Edits to a minibinder against Helicobacter pylori Rho

The target is the RNA-binding domain of transcription termination factor Rho from Helicobacter pylori.

Target sequence: YILFTGILEIMPDGYGFLRGFDGSFSDGHNDTYVSPSQIRRFALRNGDIVTGQVRSPKDQEKYYALLKIEAINYLP

Starting binder sequence: MEEFDRLIRKGRRRFKGNAVMQALAAVIVVHKFAAQSDDPEDKAVMREELEEAIRLVRNSPAKSPSDTPRIRRLAIEQHEALIRALQ

Predicted complex (target, then binder):
């Protein structure tokens, strides 16, 4: 896995993305998908800074996927 | 500190037009570099960046649906905590 830190932006449909800006983030393809169930379970909000374990997209997936949350706003 | 400046600029470009997202990106950059240096001059540069980000958030109109009063308070609180840690 890869450790990544990004800024959560929650979409109108209830899922979210961890937005990054370091590395190759010029087109947004390296954003990390965050599921609605993860958002509910951890009480995540727009603007939370989330550090977590991520994996690269599988075949035909567009985004990285969040596997495990390690910290929210630098708190474990 | 040249890499610090580069990453600050990258966050500014990525979130152009969104002062709160730019400020949150600055928090990420400061956390990265604050863990790597205890140099007082580096700390002063980081504190000034955080203070400027707070001023911009407080003085910028919301231009994005995600830019709410709640996210702005969160961003300001995170910057103030980092400024205290960089004393």
């Amino acid at each position: 896995y890869i450790l990544f830190t990004g800024i959560l932006e929650i979409m109108p449909d209830g899922y979210g993305f961890l937005r990054g800006f370091d590395g190759s983030f010029s087109d947004g393809h390296n954003d990390t998908y965050v599921s609605p169930s993860q958002i509910r379970r951890f009480a995540l909000r727009n603007g939370d800074i989330v550090t977590g374990q991520v994996r690269s997209p599988k075949d035909q997936e567009k985004y990285y996927a969040l596997l495990k949350i390690e910290a929210i706003n630098y708190l474990p | 500190m040249e890499e610090f400046d580069r990453l600050i600029r990258k966050g500014r470009r990525r979130f152009k037009g969104n002062a709160v997202m730019q400020a949150l990106a600055a928090v990420i950059v400061v956390h990265k570099f604050a863990a790597q240096s205890d140099d007082p001059e580096d700390k002063a540069v980081m504190r000034e960046e955080l203070e400027e980000a707070i001023r911009l958030v407080r003085n910028s109109p919301a231009k994005s649906p995600s830019d709410t009063p709640r996210i702005r308070r969160l961003a300001i609180e995170q910057h103030e905590a980092l400024i205290r840690a960089l004393q």

Every structure here, and every verdict on how an edit affects binding, is computed rather than measured.

Could M21→F/A44→R/R70→Q cost the starting binder some of its predicted grip on the target?

Result: Yes, the modelled grip loosens greatly, and the starting design remains the incumbent, the best so far. In that design, binder M21 on helix 2 rests against target I7 and R19, binder R70 on helix 4 lies against the similarly charged target R45, and binder A44 on helix 3 has no lasting contact. The mutant cannot be placed reliably on the target, so the contacts do not reveal which edit does the harm.

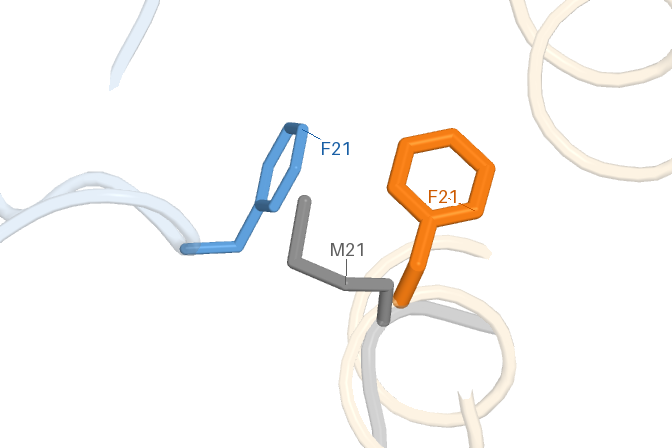
M21→F near target F21, with the incumbent overlaid on the mutant, the old side chain in gray, the new one in orange and the target in blue. Dashes in these pictures mark polar contacts in a single prediction; the discussion ignores those that don't recur across predictions.

Could A25→V/V29→W/H31→F boost the binder's predicted affinity?

Result: No, predicted binding falls sharply, and the edits are dropped. All three lie on helix 2, where binder A25 and V29 meet target F21 and binder H31 meets target Y74. The mutant has no dependable bound arrangement. Larger side chains may crowd target F21, but that is an inference, and no edit is tested alone.

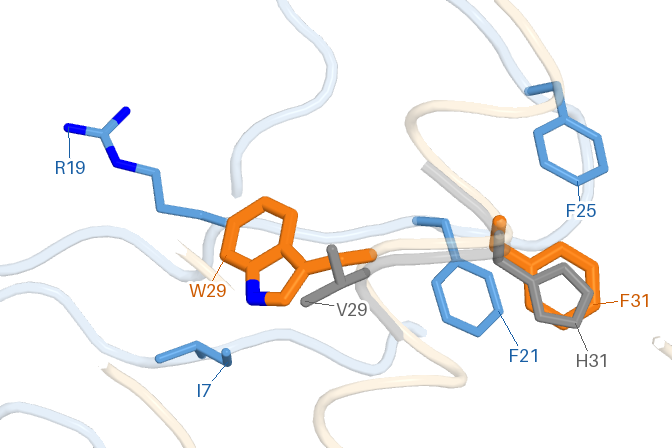
H31→F and V29→W with target I7, R19, F21 and F25, the incumbent overlaid on the mutant.

Is the S66→Y mutant predicted to be a stronger or weaker binder than the incumbent?

Result: Neither; it is computed to be about on par and is not kept. Binder S66, in a loop, only grazes target E9 and N46. Tyrosine spreads across target I7, L8, E9, N46 and G47 and hydrogen bonds to the backbone of L8 and G47. Elsewhere, binder L74 replaces L24 against target G47, binder F15 leaves target F21, binder Q78 loses its hydrogen bond to target N73, and binder E3 approaches the likewise negative target D22. These shifts may cancel what the ring gains.

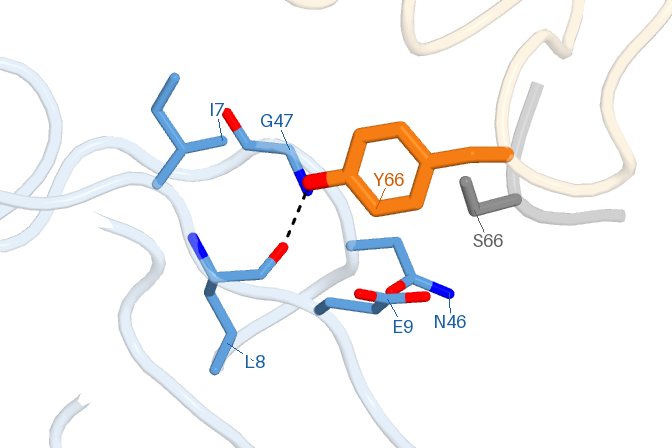
S66→Y with target I7, L8, E9, N46 and G47.

Would you expect V20→A/I71→V/A81→G to loosen this binder's hold on the target?

Result: No, the predicted hold tightens, and this mutant becomes the incumbent. Each edit shortens a side chain. On helix 4, binder V71 sits against target loop residues N46 and G47, as isoleucine does before the edit. Binder positions 20 on helix 2 and 81 on helix 4 have no stable target contact in either design, while binder S66 now settles against target E9. Less bulk may let the helices seat better, though no single edit can take the credit.

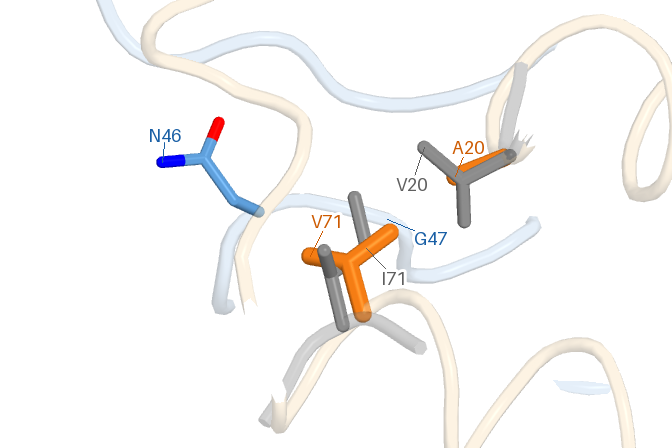
I71→V and V20→A with target N46 and G47.

What does R14→N do to the modelled strength of the complex?

Result: It weakens the modelled complex, so R14 stays. This binder arginine on helix 1 forms a salt bridge with target D31, hydrogen bonds to the backbone of target G20 and leans on target F21. The shorter, neutral asparagine keeps the last two interactions but loses the bridge. Binder L7 and K10 also leave target D22, with K10 moving to target F21. The salt bridge seems to be worth more than any repulsion between the arginine and nearby target R19.

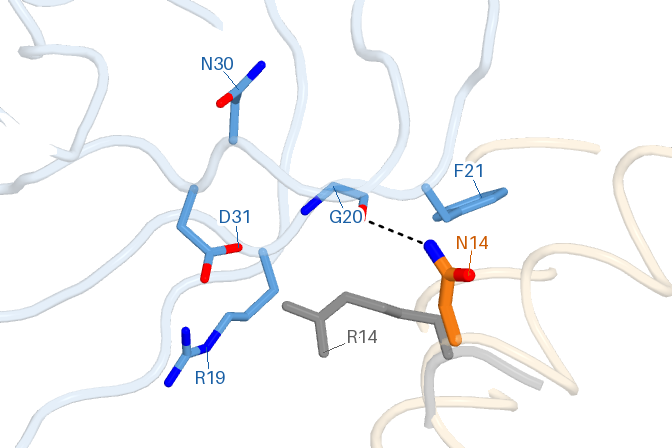
R14→N with target R19, G20, F21, N30 and D31.

Does H31→R/R55→E/L82→A bring about stronger predicted binding than that of the incumbent?

Result: No; computed binding roughly matches the incumbent's, and the edits are set aside. Binder R31 lies against target Y74 as histidine does, and either can stack on an aromatic ring. Binder positions 55 on helix 3 and 82 on helix 4 have no persistent target partner. Binder Q78 gains contact with target I49 and N73, but binder M21 parts from target R19 and binder S66 from target E9, perhaps an even trade.

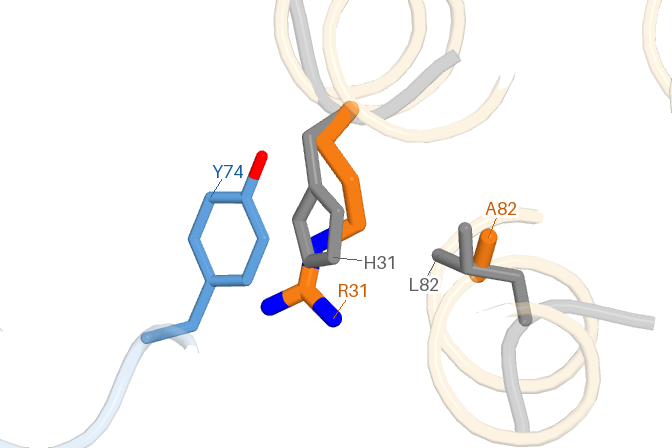
H31→R and L82→A with target Y74.

Could E2→K/K63→R cost the binder some of its modelled grip?

Result: No, the predicted grip tightens slightly, and both edits join the incumbent. Neither binder position 2 on helix 1 nor position 63 in a loop touches the target consistently, before or after. The binder becomes more positive overall, but the contacts do not explain the gain.

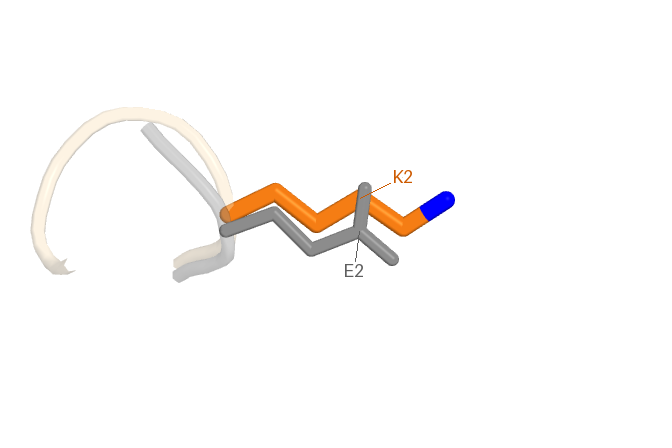
E2→K, with no target residue near enough to draw.

Could M21→F/H31→R/R70→Q boost the expected affinity for the target?

Result: No, predicted binding stays about level, and the incumbent stands. Binder F21 keeps methionine's contact with target I7 and exchanges target R19 for L8, E9 and G47. Binder R31 stays on target Y74. In the incumbent, binder R70 has a salt bridge to target D48 and a hydrogen bond to the backbone of target N46. Glutamine gives up both, while still touching target R45 without the charge repulsion. Gains and losses may balance. Since M21→F and R70→Q are tolerated here, A44→R becomes a suspect in the first mutant, although the surrounding sequence differs.

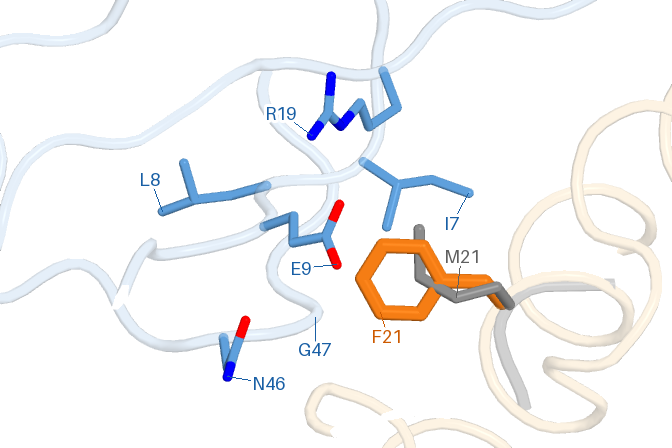
M21→F with target I7, L8, E9, R19, N46 and G47.

Is the L7→R/F15→M/M21→E mutant expected to be a stronger or weaker binder than the incumbent?

Result: It is predicted to be far weaker and is discarded. On the incumbent's helix 1, L7 touches target D22 and F15 covers target I7, R19 and F21. The mutant sits differently on the target, and neither replacement finds a steady partner. Binder E21 loses methionine's contacts with target I7 and R19 and ends up near the negative target D22. Removing nonpolar cover from around target I7 plausibly undoes the original fit, but the edits cannot be separated.

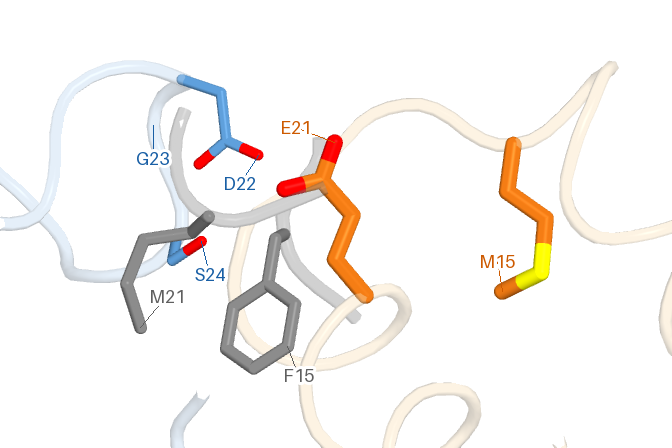
M21→E and F15→M with target D22, G23 and S24, the incumbent overlaid on the mutant.

Would you expect R14→H/A25→W/V27→Y to loosen the binder's hold?

Result: Yes, the computed hold loosens greatly, and the incumbent is unchanged. The edits replace binder R14, the partner of target D31, along with A25 and V27, which fit against target F21 and I49 respectively. No trustworthy placement emerges for the mutant. Histidine is short and mostly neutral, so it probably cannot keep the salt bridge, and large rings on helix 2 may obstruct a close approach.

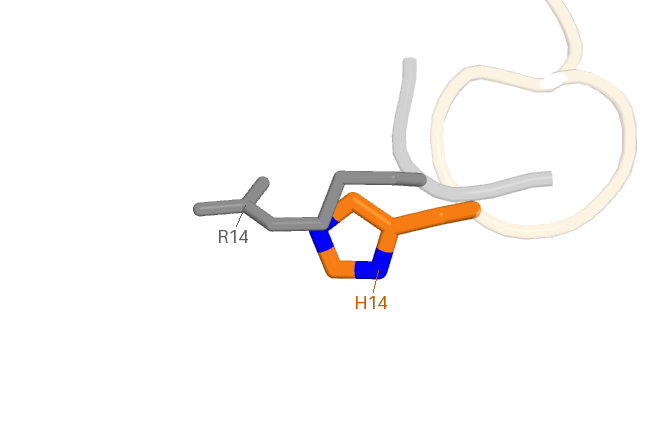
R14→H, with the incumbent overlaid on the mutant and no target residue near enough to draw.

What does M21→F/Q36→R/E80→Q do to the predicted strength of the complex?

Result: It strengthens the modelled complex slightly, and all three edits are carried forward. Where methionine touches target I7 and R19, binder F21 lies along target strand residues I7, L8 and E9. The backbone of binder S66 also gains a hydrogen bond to target N46. Binder positions 36 on helix 2 and 80 on helix 4 make no lasting contact either way. A flat ring may suit this strand, but phenylalanine is not tested alone.

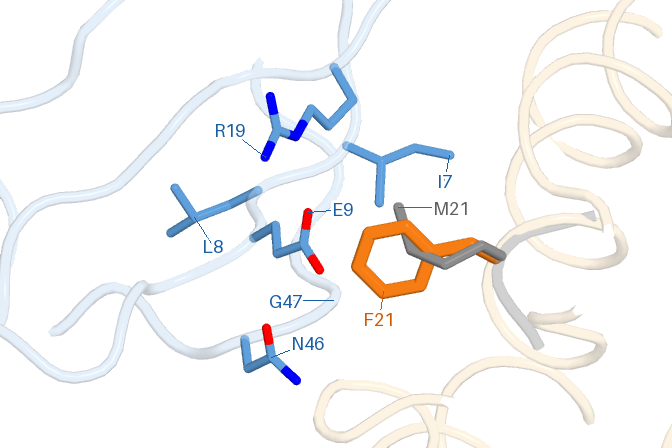
M21→F with target I7, L8, E9, R19, N46 and G47.

Does H31→R alone bring about stronger computed binding than that of the incumbent?

Result: No; predicted binding is about the same, so H31 stays. Arginine takes over histidine's contact with target Y74, and binder V27 now reaches that ring too, with no evident benefit.

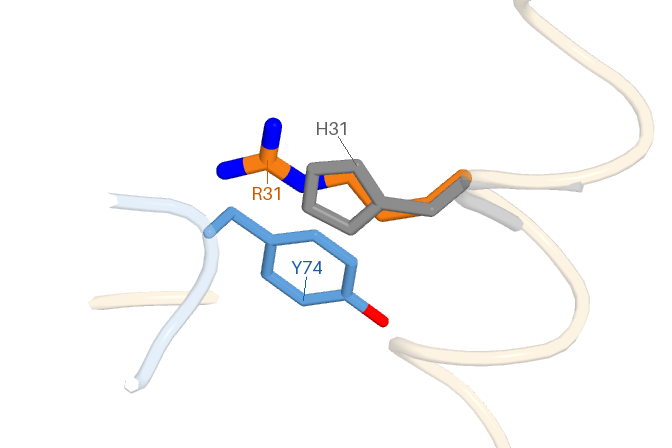
H31→R with target Y74.

Could H31→R/R55→E cost the binder some of its expected grip?

Result: No, the modelled grip stays much as before, and neither edit is kept. Binder R31 and V27 again touch target Y74, while binder position 55 remains without a partner. Hydrogen bonds from binder S66 to target N46 and from binder Q78 to target N73 disappear, which suggests that neither is decisive.

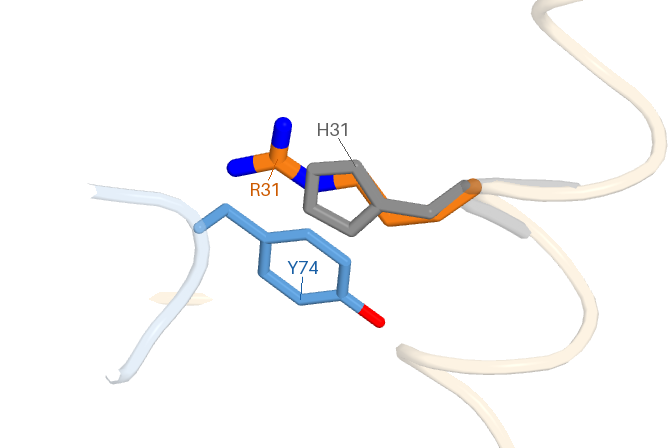
H31→R with target Y74.

Could E48→Q/L82→A boost the binder's computed affinity?

Result: Yes, predicted binding rises slightly, making this mutant the incumbent. Neither binder position 48 on helix 3 nor position 82 on helix 4 holds a target contact before or after. Binder K10 gains contact with target F21, and binder Q78 with target I49 and N73. Meanwhile binder F21 leaves target L8, binder V71 leaves target G47, and binder S66 loses its hydrogen bond to target N46. The effect is presumably indirect, and these mixed shifts do not clearly explain it.

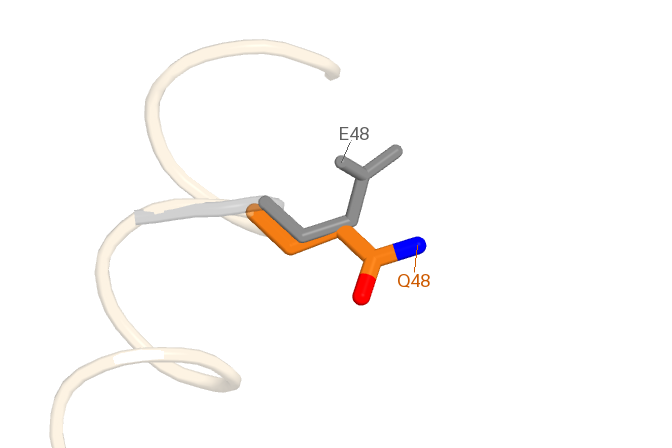
E48→Q, with no target residue near enough to draw.

Is the H31→R mutant of this incumbent predicted to be a stronger or weaker binder?

Result: It is predicted to be slightly stronger, and the edit is kept. Binder position 31 rests on target Y74 with either side chain, and binder K10 loses contact with target F21. The contacts do not explain why a previously neutral edit now helps; its small benefit may depend on the surrounding sequence.

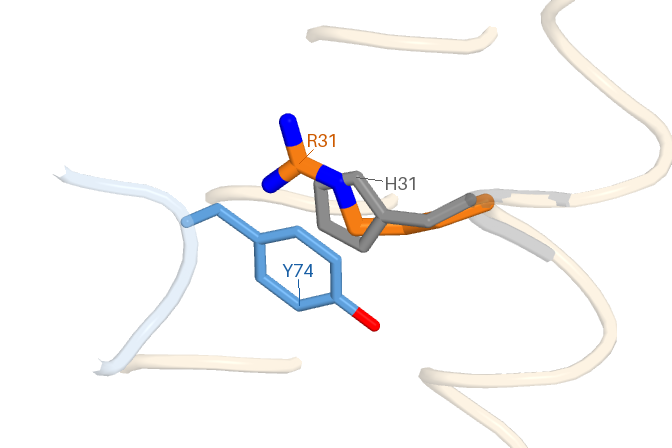
H31→R with target Y74.

The best design overall carries E2→K/V20→A/M21→F/H31→R/Q36→R/E48→Q/K63→R/I71→V/E80→Q/A81→G/L82→A. It is predicted to bind far better than the start, with a confidently modelled interface.

Final binder sequence: MKEFDRLIRKGRRRFKGNAAFQALAAVIVVRKFAARSDDPEDKAVMRQELEEAIRLVRNSPARSPSDTPRVRRLAIEQHQGAIRALQ

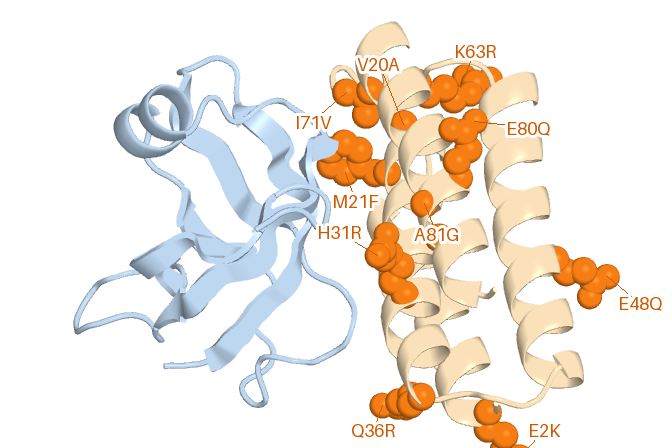
The whole final complex, with the target in pale blue, the binder in pale orange and the side chains that differ from the start as orange spheres.

The predictions favor a binder that covers target I7, F21 and I49 with a nonpolar face, here built from binder F15, F21, L24, A25, V27, I28 and V29. Binder position 21 accepts methionine or phenylalanine against target I7. Beside this face, they favor arginine at binder position 14, long and positive enough to pair with target D31. Around the edge, the best design places binder V71 on target N46, binder R31 on target Y74, and the polar binder residues S66 and Q78 by target E9 and N73, though these sites appear more forgiving.

The predictions disfavor losing the salt bridge to target D31, combinations that put bulky rings at binder positions 25, 27 or 29, and combinations that bring charge into the nonpolar face. Extra contacts alone do not ensure better predicted binding, while edits away from the interface can bring small gains.